The nanobody covered a mostly helical surface of a DUF1330 domain-containing protein from Dietzia. The helices there presented a mixture of charged and nonpolar side chains, and beside them hydrophobic residues from helix and strand came together in a pocket. The binder's CDR1 and CDR2 lay against the helical part, while CDR3 reached across to the strands. Every statement about binding here rests on computed structures and outcomes, not on experiments.

Target sequence: MTVRLCVLLWPYPGREGALLRYENRVLPLIAEHGGTVCSRDQVLRESDADPSEVQRIDFPDARALDAFMSDPRRIRLEHEREASIARTDVLRLA

Starting nanobody sequence: QVQLQESGGGLVQAGGSLRLSCTTSGRTLSNSIMSWFRQAPGEEREFVGAISPNGKYTDYADSVKGRFTISRDNAKNTFYLQMNSLKTEDTAVYYCAAYIPNRRDYGGQYKYWGQGTQVTVSS

This is the structural model for those sequences.
Amino acid sequence: MTVRLCVLLWPYPGREGALLRYENRVLPLIAEHGGTVCSRDQVLRESDADPSEVQRIDFPDARALDAFMSDPRRIRLEHEREASIARTDVLRLA
Amino acid sequence: QVQLQESGGGLVQAGGSLRLSCTTSGRTLSNSIMSWFRQAPGEEREFVGAISPNGKYTDYADSVKGRFTISRDNAKNTFYLQMNSLKTEDTAVYYCAAYIPNRRDYGGQYKYWGQGTQVTVSS
């Protein structure tokens, strides 16, 4: 059963470039697990309440999502994530 | 309830080898990332390496690359750290830990920890 995700990302102030560099490193791992980055959109922010980036990501099933979440290479990047991204929301779509 | 138990620690001379084991009880962790950490007296706990649930992906701290190998045997619920070419700076308490990801924010945490096993490398 396909897993359809909407991912919302908020950078720390001044860390917008670091967020992009982190995402450039982590998103390729999604394809290695059979996932697809369907879109990756920069937000025309009106305030810090808005995310800076919205992503649509599909996985072929929940097992593939779990494999991505459990990839040590993703987890090794966690310090870069924590230094650049203040908030991440992952929404599961119908 | 999950319990992790390390074994195989001890005293070894520099240049020697040692193999640590981590066995789970109560619940299988075959779907979890398993990691080794170490902590020397007066130091912060340090990442050593990790292995994915199916064993396909590994990652190591630069300080141990080429000397340490992580493996797992999911049929035995056991996770291993093979340590070769040991140095005195490898002296520490070694912990195994299980990482539980959070799908709602792409974060996670090391939720389950063993009690640790002492490794002492003498010159």

Residues are numbered sequentially along each chain, not by an antibody scheme. All mutations were in the binder, and each trial was built from and compared with the working design, the best variant up to that point.

Trial 1 made Thr58Val in CDR2, where the threonine only grazed target Pro72. The mutation was predicted to be harmless. Valine made no lasting contact with the target, and neighbouring binder Tyr57 lost its contact with target Asp71. Swapping a hydroxyl for a methyl probably mattered little at so peripheral a position, and the starting sequence remained the working design.

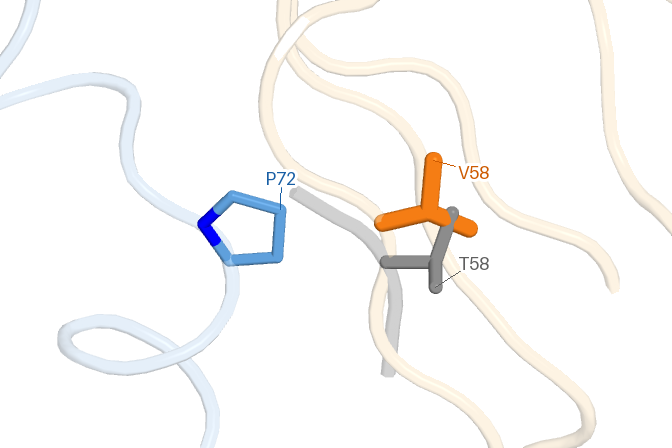
Thr58Val beside target Pro72, with the old side chain in gray, the new one in orange and target residues in blue. In every panel, a dashed line is a polar contact in that particular model; the text counts only contacts that most of the models share.

Trial 2 tested Ala50Met, at a CDR2 alanine that rested against target Pro72. Computed binding went down sharply. The variant could not be placed on the target with confidence, so its contacts were unknown. A plausible reading is that the space against the proline had room for a methyl group but not for a long methionine.

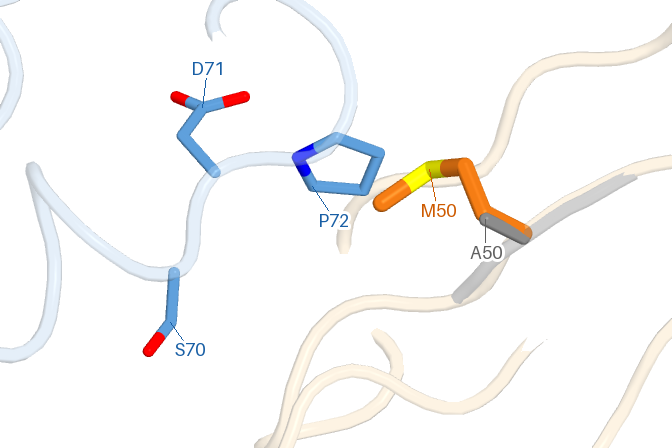
Ala50Met, laid onto the earlier design's pose, with target Ser70, Asp71 and Pro72.

Trial 3 made Tyr106Phe in CDR3. The tyrosine sat among target Val7, Phe68, Met69 and Val90, and its backbone hydrogen-bonded to target Arg74. The mutation was predicted to be very helpful, and the variant became the working design. Phenylalanine kept all those contacts and added target Leu5. Elsewhere, binder Tyr110 met target Ile75 and binder Tyr57 left target Asp71. Burying a hydroxyl without a partner costs it the hydrogen bonds it had with water, so this nonpolar pocket probably preferred the bare ring.

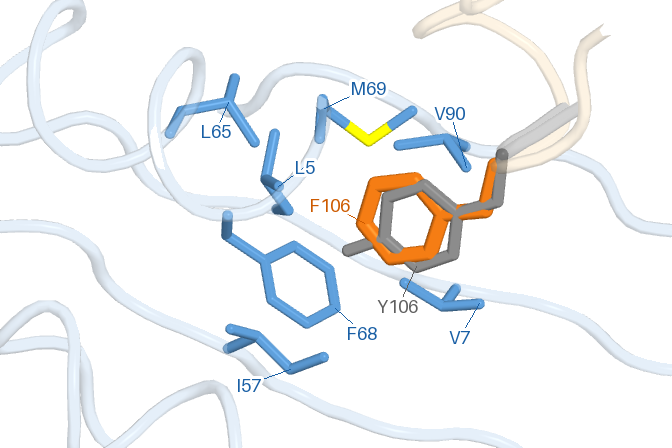
Tyr106Phe among target Leu5, Val7, Ile57, Leu65, Phe68, Met69 and Val90.

In trial 4, Gly107Asp replaced a CDR3 glycine that lightly brushed target Met69, Arg74, Glu78 and Arg81. Computed binding went down by a large margin. The aspartate formed a salt bridge with target Arg81 but also lay near target Glu78 and Glu82, and binder Phe106 lost touch with target Leu5 and Phe68. Repulsion between the acids and poorer seating of the ring probably outweighed the new ion pair.

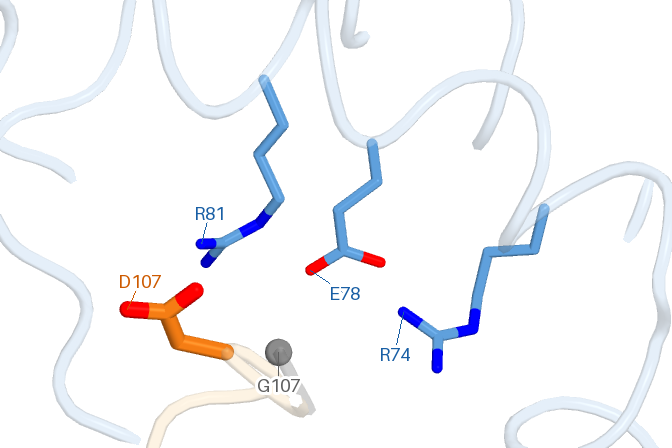
Gly107Asp with target Arg74, Glu78 and Arg81.

Trial 5 made Tyr99Ile in CDR3, where the tyrosine lay against target Ile75 and hydrogen-bonded to target Glu78. This was predicted to be harmful. Isoleucine still reached Ile75 but could not supply the hydrogen bond. Other loop contacts shifted too: binder Phe106 traded target Phe68 for Leu65, and the backbone of binder Gly108 bonded to Glu78. These adjustments apparently did not make up for the ring and its polar tip.

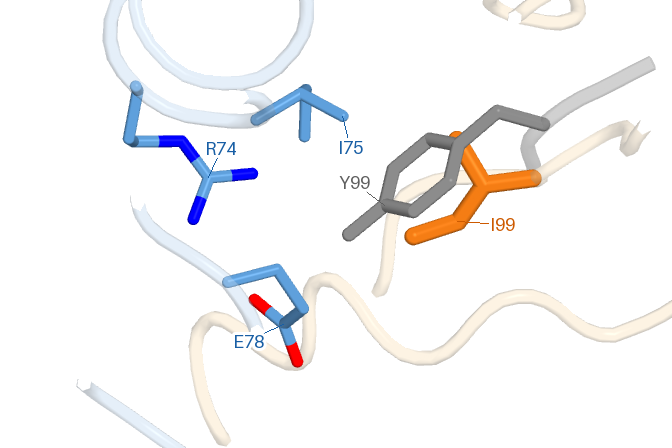
Tyr99Ile with target Arg74, Ile75 and Glu78.

Trial 6 combined Tyr99Glu/Gly107Glu, changing both the tyrosine that engaged target Ile75 and Glu78 and the glycine that skimmed the same helix. Computed binding went down. Binder Glu107 paired with target Arg81, but binder Glu99 put a negative charge beside target Glu78, and binder Phe106 again lost target Leu5 and Phe68. Replacing a hydrogen bond with repulsion was a likely cost, though the two mutations could not be judged separately.

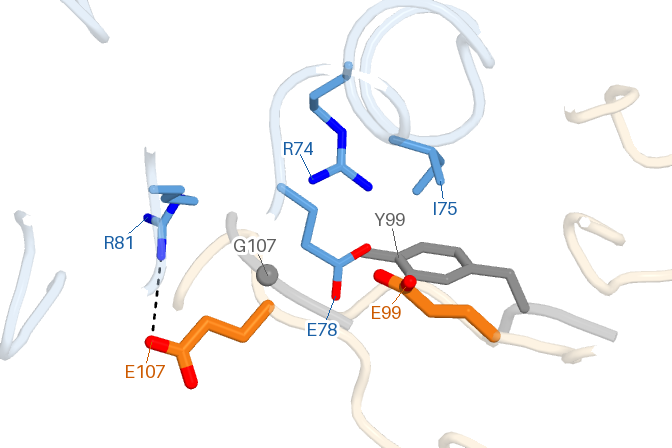
Tyr99Glu/Gly107Glu with target Arg74, Ile75, Glu78 and Arg81.

Trial 7 tested Tyr57Trp/Phe106Ile. The CDR2 tyrosine touched target His33, Pro72 and Arg73, while the phenylalanine occupied the hydrophobic pocket. The pair was predicted to be harmful. Tryptophan kept the tyrosine's partners, whereas isoleucine held target Met69 and Val90 but fell short of Leu5, Val7 and Phe68. The backbone hydrogen bond between binder Arg104 and target Val90 also disappeared. An underfilled pocket seemed the likelier cause, although neither mutation was tried alone.

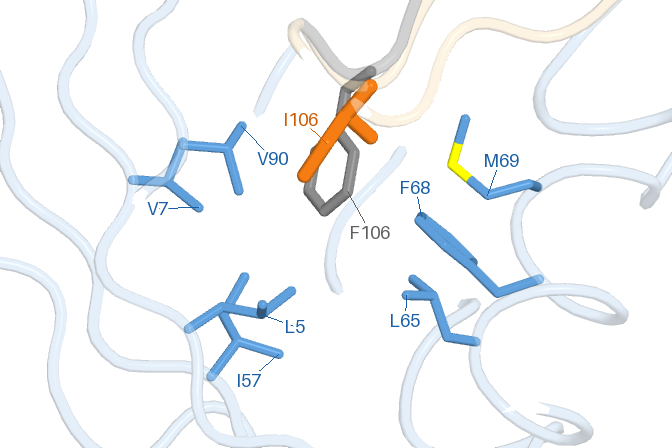
Phe106Ile among target Leu5, Val7, Ile57, Leu65, Phe68, Met69 and Val90.

Trial 8 made Pro53Thr, at a CDR2 proline that leaned on target Ser70. Computed binding stayed about level, and the proline was retained. Threonine made only glancing contact with the serine, which suggested that this small patch contributed little.

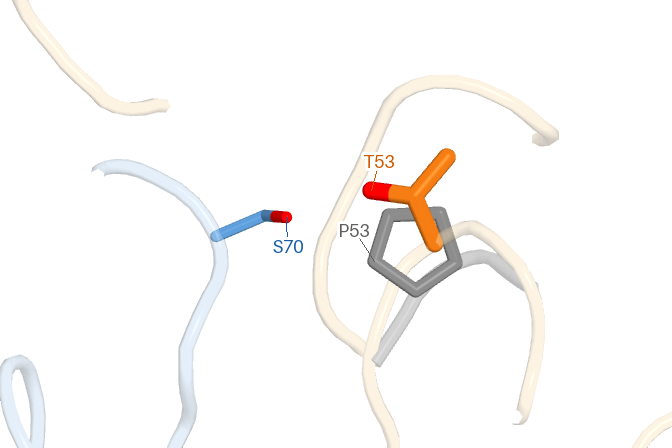
Pro53Thr beside target Ser70.

Trial 9 combined Tyr57Leu/Gln109Tyr. The old tyrosine lay against target His33, Pro72 and Arg73, and the CDR3 glutamine had no regular partner on the target. Computed binding went up, and both mutations entered the working design. Leucine settled against target Asp71 and Pro72, while binder Tyr109 also lacked a stable contact. The backbone of binder Gly108 gained a hydrogen bond to target Glu78, binder Arg103 was no longer near the like charge of target Arg92, and binder Tyr110 left target Ile75. A better fit of leucine or a small shift in CDR3 could each have contributed.

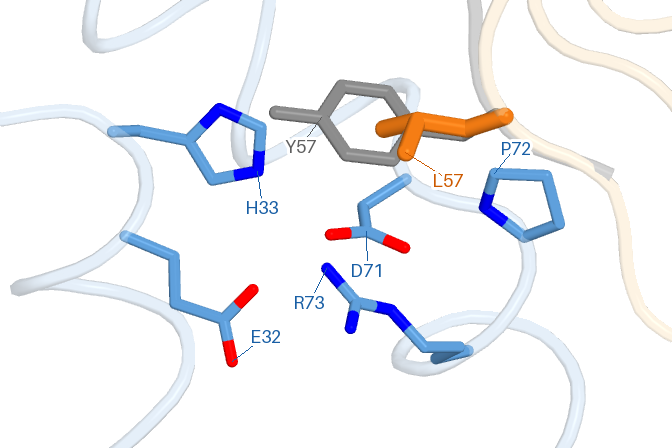
Tyr57Leu with target Glu32, His33, Asp71, Pro72 and Arg73.

Trial 10 made Arg103Phe/Gly108Arg in CDR3. The original arginine touched target Leu65 and formed a salt bridge with target Asp66, and the glycine's backbone bonded to target Glu78. Together the mutations were predicted to be harmless, but they were not kept. Binder Phe103 found no lasting partner, while binder Arg108 hydrogen-bonded to the backbone of target Ile85 and sat near the positive target Arg81. Binder Phe37 and Phe47 also met target Ile75, so gains may have offset losses.

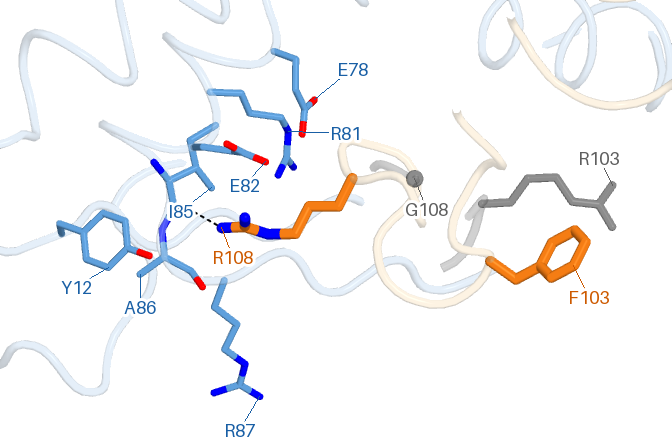
Arg103Phe/Gly108Arg with target Tyr12, Glu78, Arg81, Glu82, Ile85, Ala86 and Arg87.

In trial 11, Gly108Glu changed only the glycine whose backbone bonded to target Glu78. Computed binding was essentially unchanged, and the working design stood. The glutamate formed a salt bridge with target Arg81, but the hydrogen bonds to Glu78 from this position and from binder Tyr99 were lost. One set of polar contacts seemed to have been traded for another of similar worth.

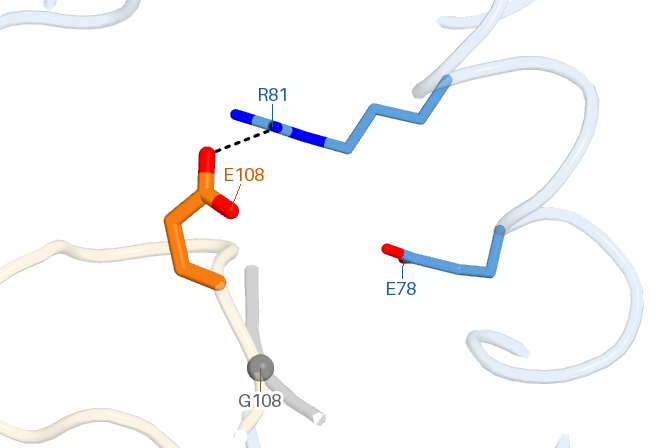
Gly108Glu with target Glu78 and Arg81.

Trial 12 tested Leu57Asn, at the CDR2 leucine resting on target Asp71 and Pro72. The mutation was predicted to be harmful. Asparagine kept only the proline contact. The two side chains are close in size, so a polar amide was probably a poorer cover for the proline's nonpolar ring.

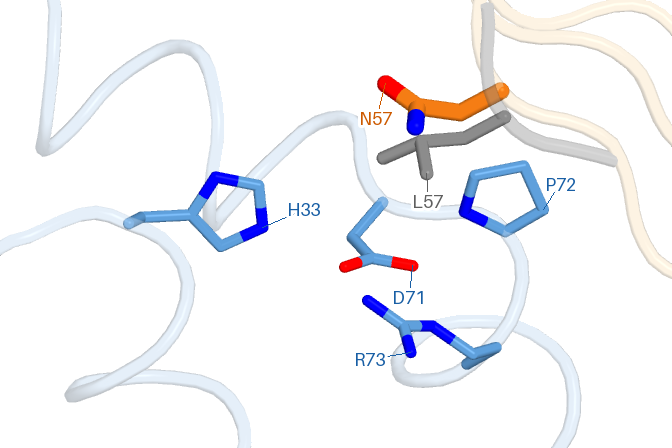
Leu57Asn with target His33, Asp71, Pro72 and Arg73.

Trial 13 made Ile51Leu/Leu57Phe in CDR2, where the isoleucine scarcely reached target Pro72 and the leucine touched target Asp71 and Pro72. Computed binding went down. Binder Leu51 had no consistent contact, and binder Phe57 took up target His33, Pro72 and Arg73, as tyrosine once had. Binder Ser52 lost Pro72 and binder Asp59 lost Arg73. The ring may have disturbed its neighbours, but this trial alone could not apportion the loss.

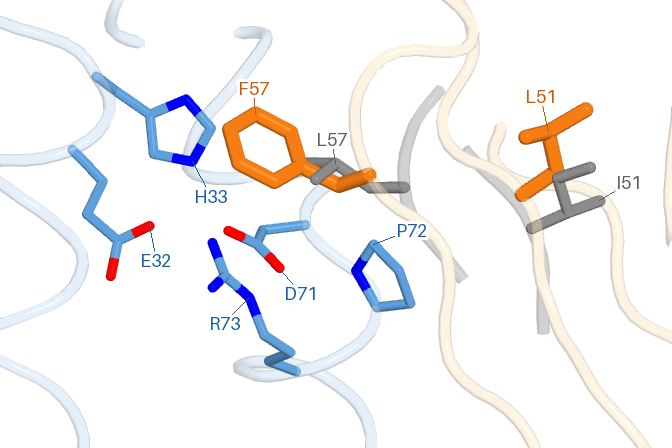
Ile51Leu/Leu57Phe with target Glu32, His33, Asp71, Pro72 and Arg73.

Trial 14 made Tyr99Ser. In the working design this tyrosine lay against target Ile75 and Glu78 and hydrogen-bonded to the latter. The change was predicted to be very harmful. Serine hardly reached Ile75, binder Phe106 lost target Phe68, and binder Asp59 no longer nestled against target Arg76. A hydroxyl on so short a side chain presumably could neither reach the glutamate nor fill the space left by the ring.

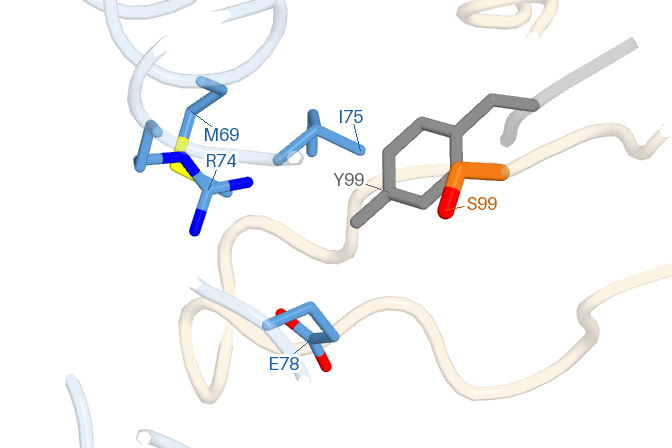
Tyr99Ser with target Met69, Arg74, Ile75 and Glu78.

Trial 15 tested Leu57Phe alone, again replacing the leucine on target Asp71 and Pro72. Computed binding went down. The ring contacted target His33, Pro72 and Arg73 as in trial 13, so this mutation could have accounted for that result without Ile51Leu. Touching more residues did not mean a better fit, and the site appeared to prefer a compact aliphatic side chain.

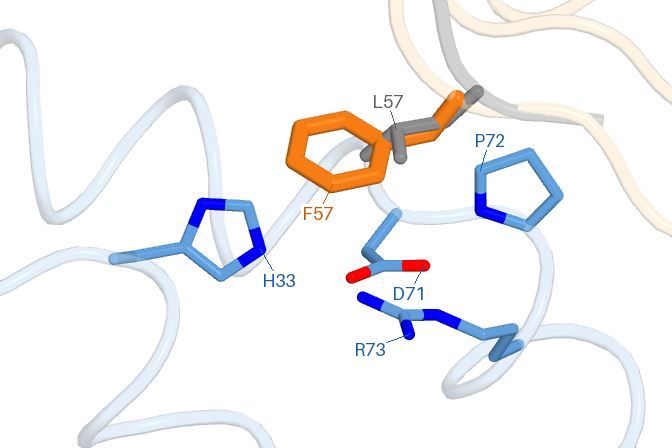
Leu57Phe with target His33, Asp71, Pro72 and Arg73.

Trial 16 made Asp105Val in CDR3, where the aspartate touched target Thr88 and its backbone hydrogen-bonded to target Arg81. The mutation was predicted to be helpful and was carried into the working design. Valine only brushed target Arg81, Thr88 and Val90, and binder Leu57 lost target Asp71, so the contacts did not explain the gain. Possibly an uncharged, branched residue was easier to strip of water at the pocket's edge, or it steadied the loop.

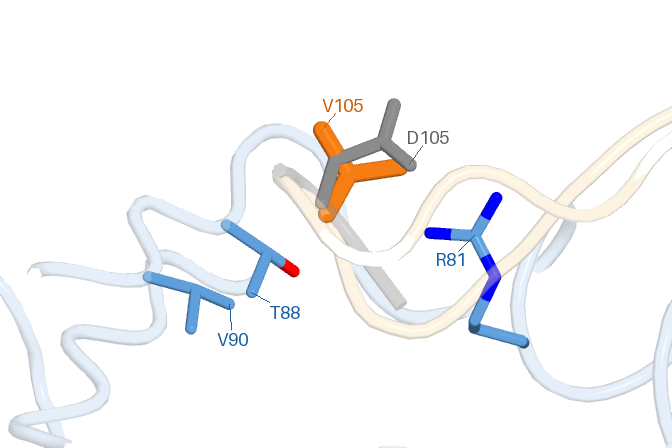
Asp105Val with target Arg81, Thr88 and Val90.

In trial 17, Tyr99Phe removed the hydroxyl from a tyrosine that now hydrogen-bonded to target Arg74 and Glu78 while resting on target Ile75 and Glu78. Computed binding went down. Phenylalanine preserved the packing but made neither hydrogen bond, which pointed to the hydroxyl itself as useful. The same substitution had been favored at binder position 106, where the surroundings were nonpolar.

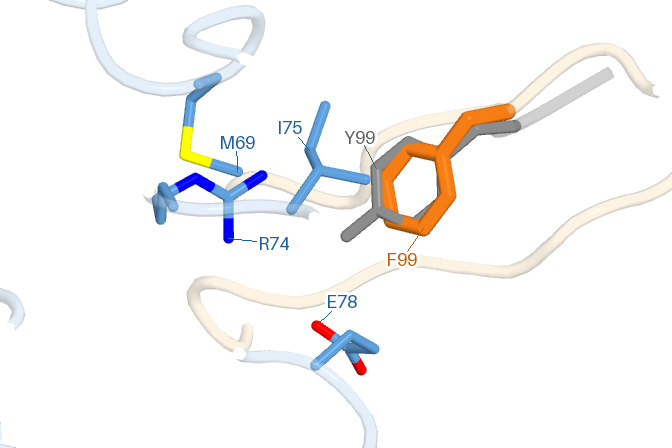
Tyr99Phe with target Met69, Arg74, Ile75 and Glu78.

Trial 18 repeated Gly108Glu, now alongside binder Val105, with the glycine's backbone still bonded to target Glu78. It was predicted to be harmless and was not adopted. The salt bridge to target Arg81 returned and binder Phe37 and Phe47 met target Ile75, but binder Asp62 lost its salt bridge to target Arg76 and binder Tyr99 its bond to target Arg74. The exchange again looked roughly even.

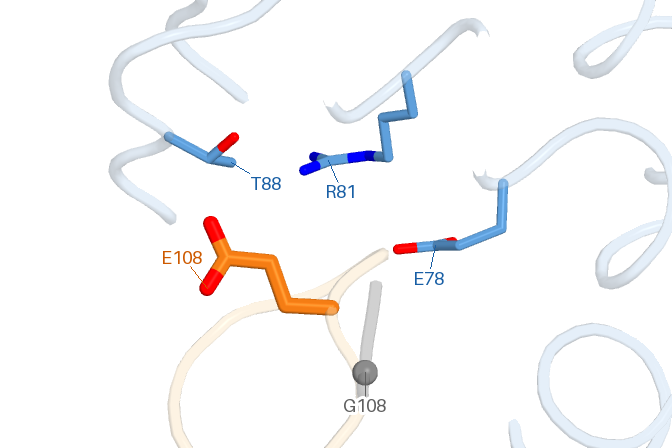
Gly108Glu with target Glu78, Arg81 and Thr88.

Trial 19 made Tyr99Asp, at the tyrosine that engaged target Arg74, Ile75 and Glu78. The mutation was predicted to be harmful. Aspartate still touched Ile75, but it lacked the hydrogen bonds and brought a negative charge close to Glu78. Binder Arg103 also came away from target Leu65 and Met69. Losing the tyrosine was probably the main cost, with repulsion a possible addition, since uncharged replacements had also fared poorly.

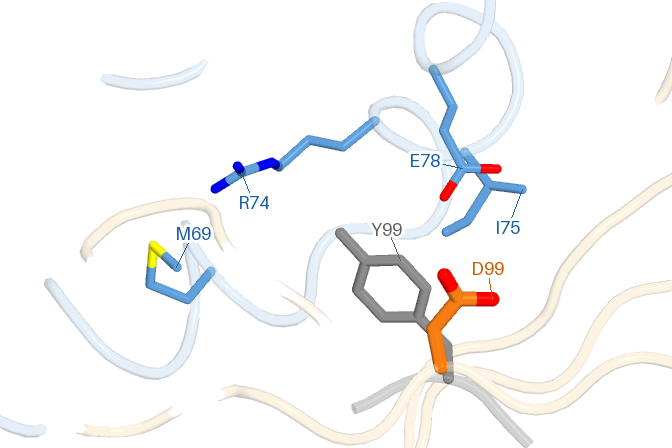
Tyr99Asp with target Met69, Arg74, Ile75 and Glu78.

The best design overall came from trial 16 and carried Tyr57Leu/Asp105Val/Tyr106Phe/Gln109Tyr. Its computed binding was far above that of the starting nanobody, and its interface was predicted with confidence.

Final nanobody sequence: QVQLQESGGGLVQAGGSLRLSCTTSGRTLSNSIMSWFRQAPGEEREFVGAISPNGKLTDYADSVKGRFTISRDNAKNTFYLQMNSLKTEDTAVYYCAAYIPNRRVFGGYYKYWGQGTQVTVSS

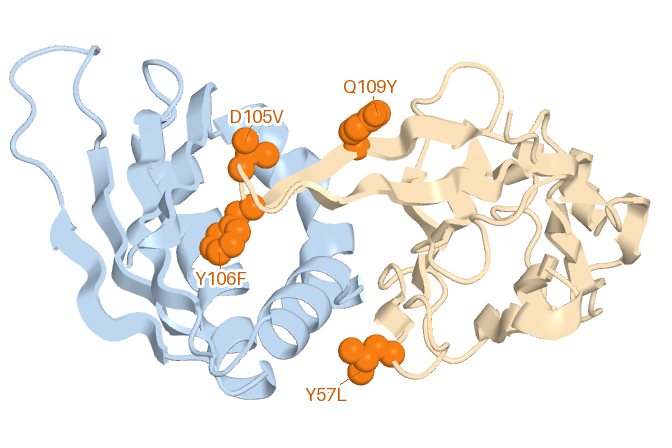
The whole final complex, with the target in pale blue, the binder in pale orange and the side chains that differ from the start as orange spheres.

Against this target, the predictions favored a binder anchored by two different aromatic residues in CDR3. Position 106 did best with phenylalanine, whose nonpolar ring filled the pocket of target Leu5, Val7, Ile57, Leu65, Phe68, Met69 and Val90. Binder position 99 did best with tyrosine, its ring on target Ile75 and its hydroxyl available to target Arg74 and Glu78. On either side of the pocket anchor, valine was preferred to aspartate at 105 and glycine to aspartate at 107. Around target Pro72, the predictions favored modest nonpolar side chains from CDR2, with alanine at 50 and leucine at 57.

The best modelled interface also held salt bridges from binder Asp59 and Asp62 to target Arg76 and a backbone hydrogen bond from binder Arg104 to target Val90, though those binder residues were never varied. Binder positions 53, 58 and 108 tolerated the changes tried. The predictions argued against bulk at binder position 50, asparagine or phenylalanine at 57, a hydroxyl in the pocket, every tested replacement of Tyr99, and acids at 99 or 107, close to target Glu78.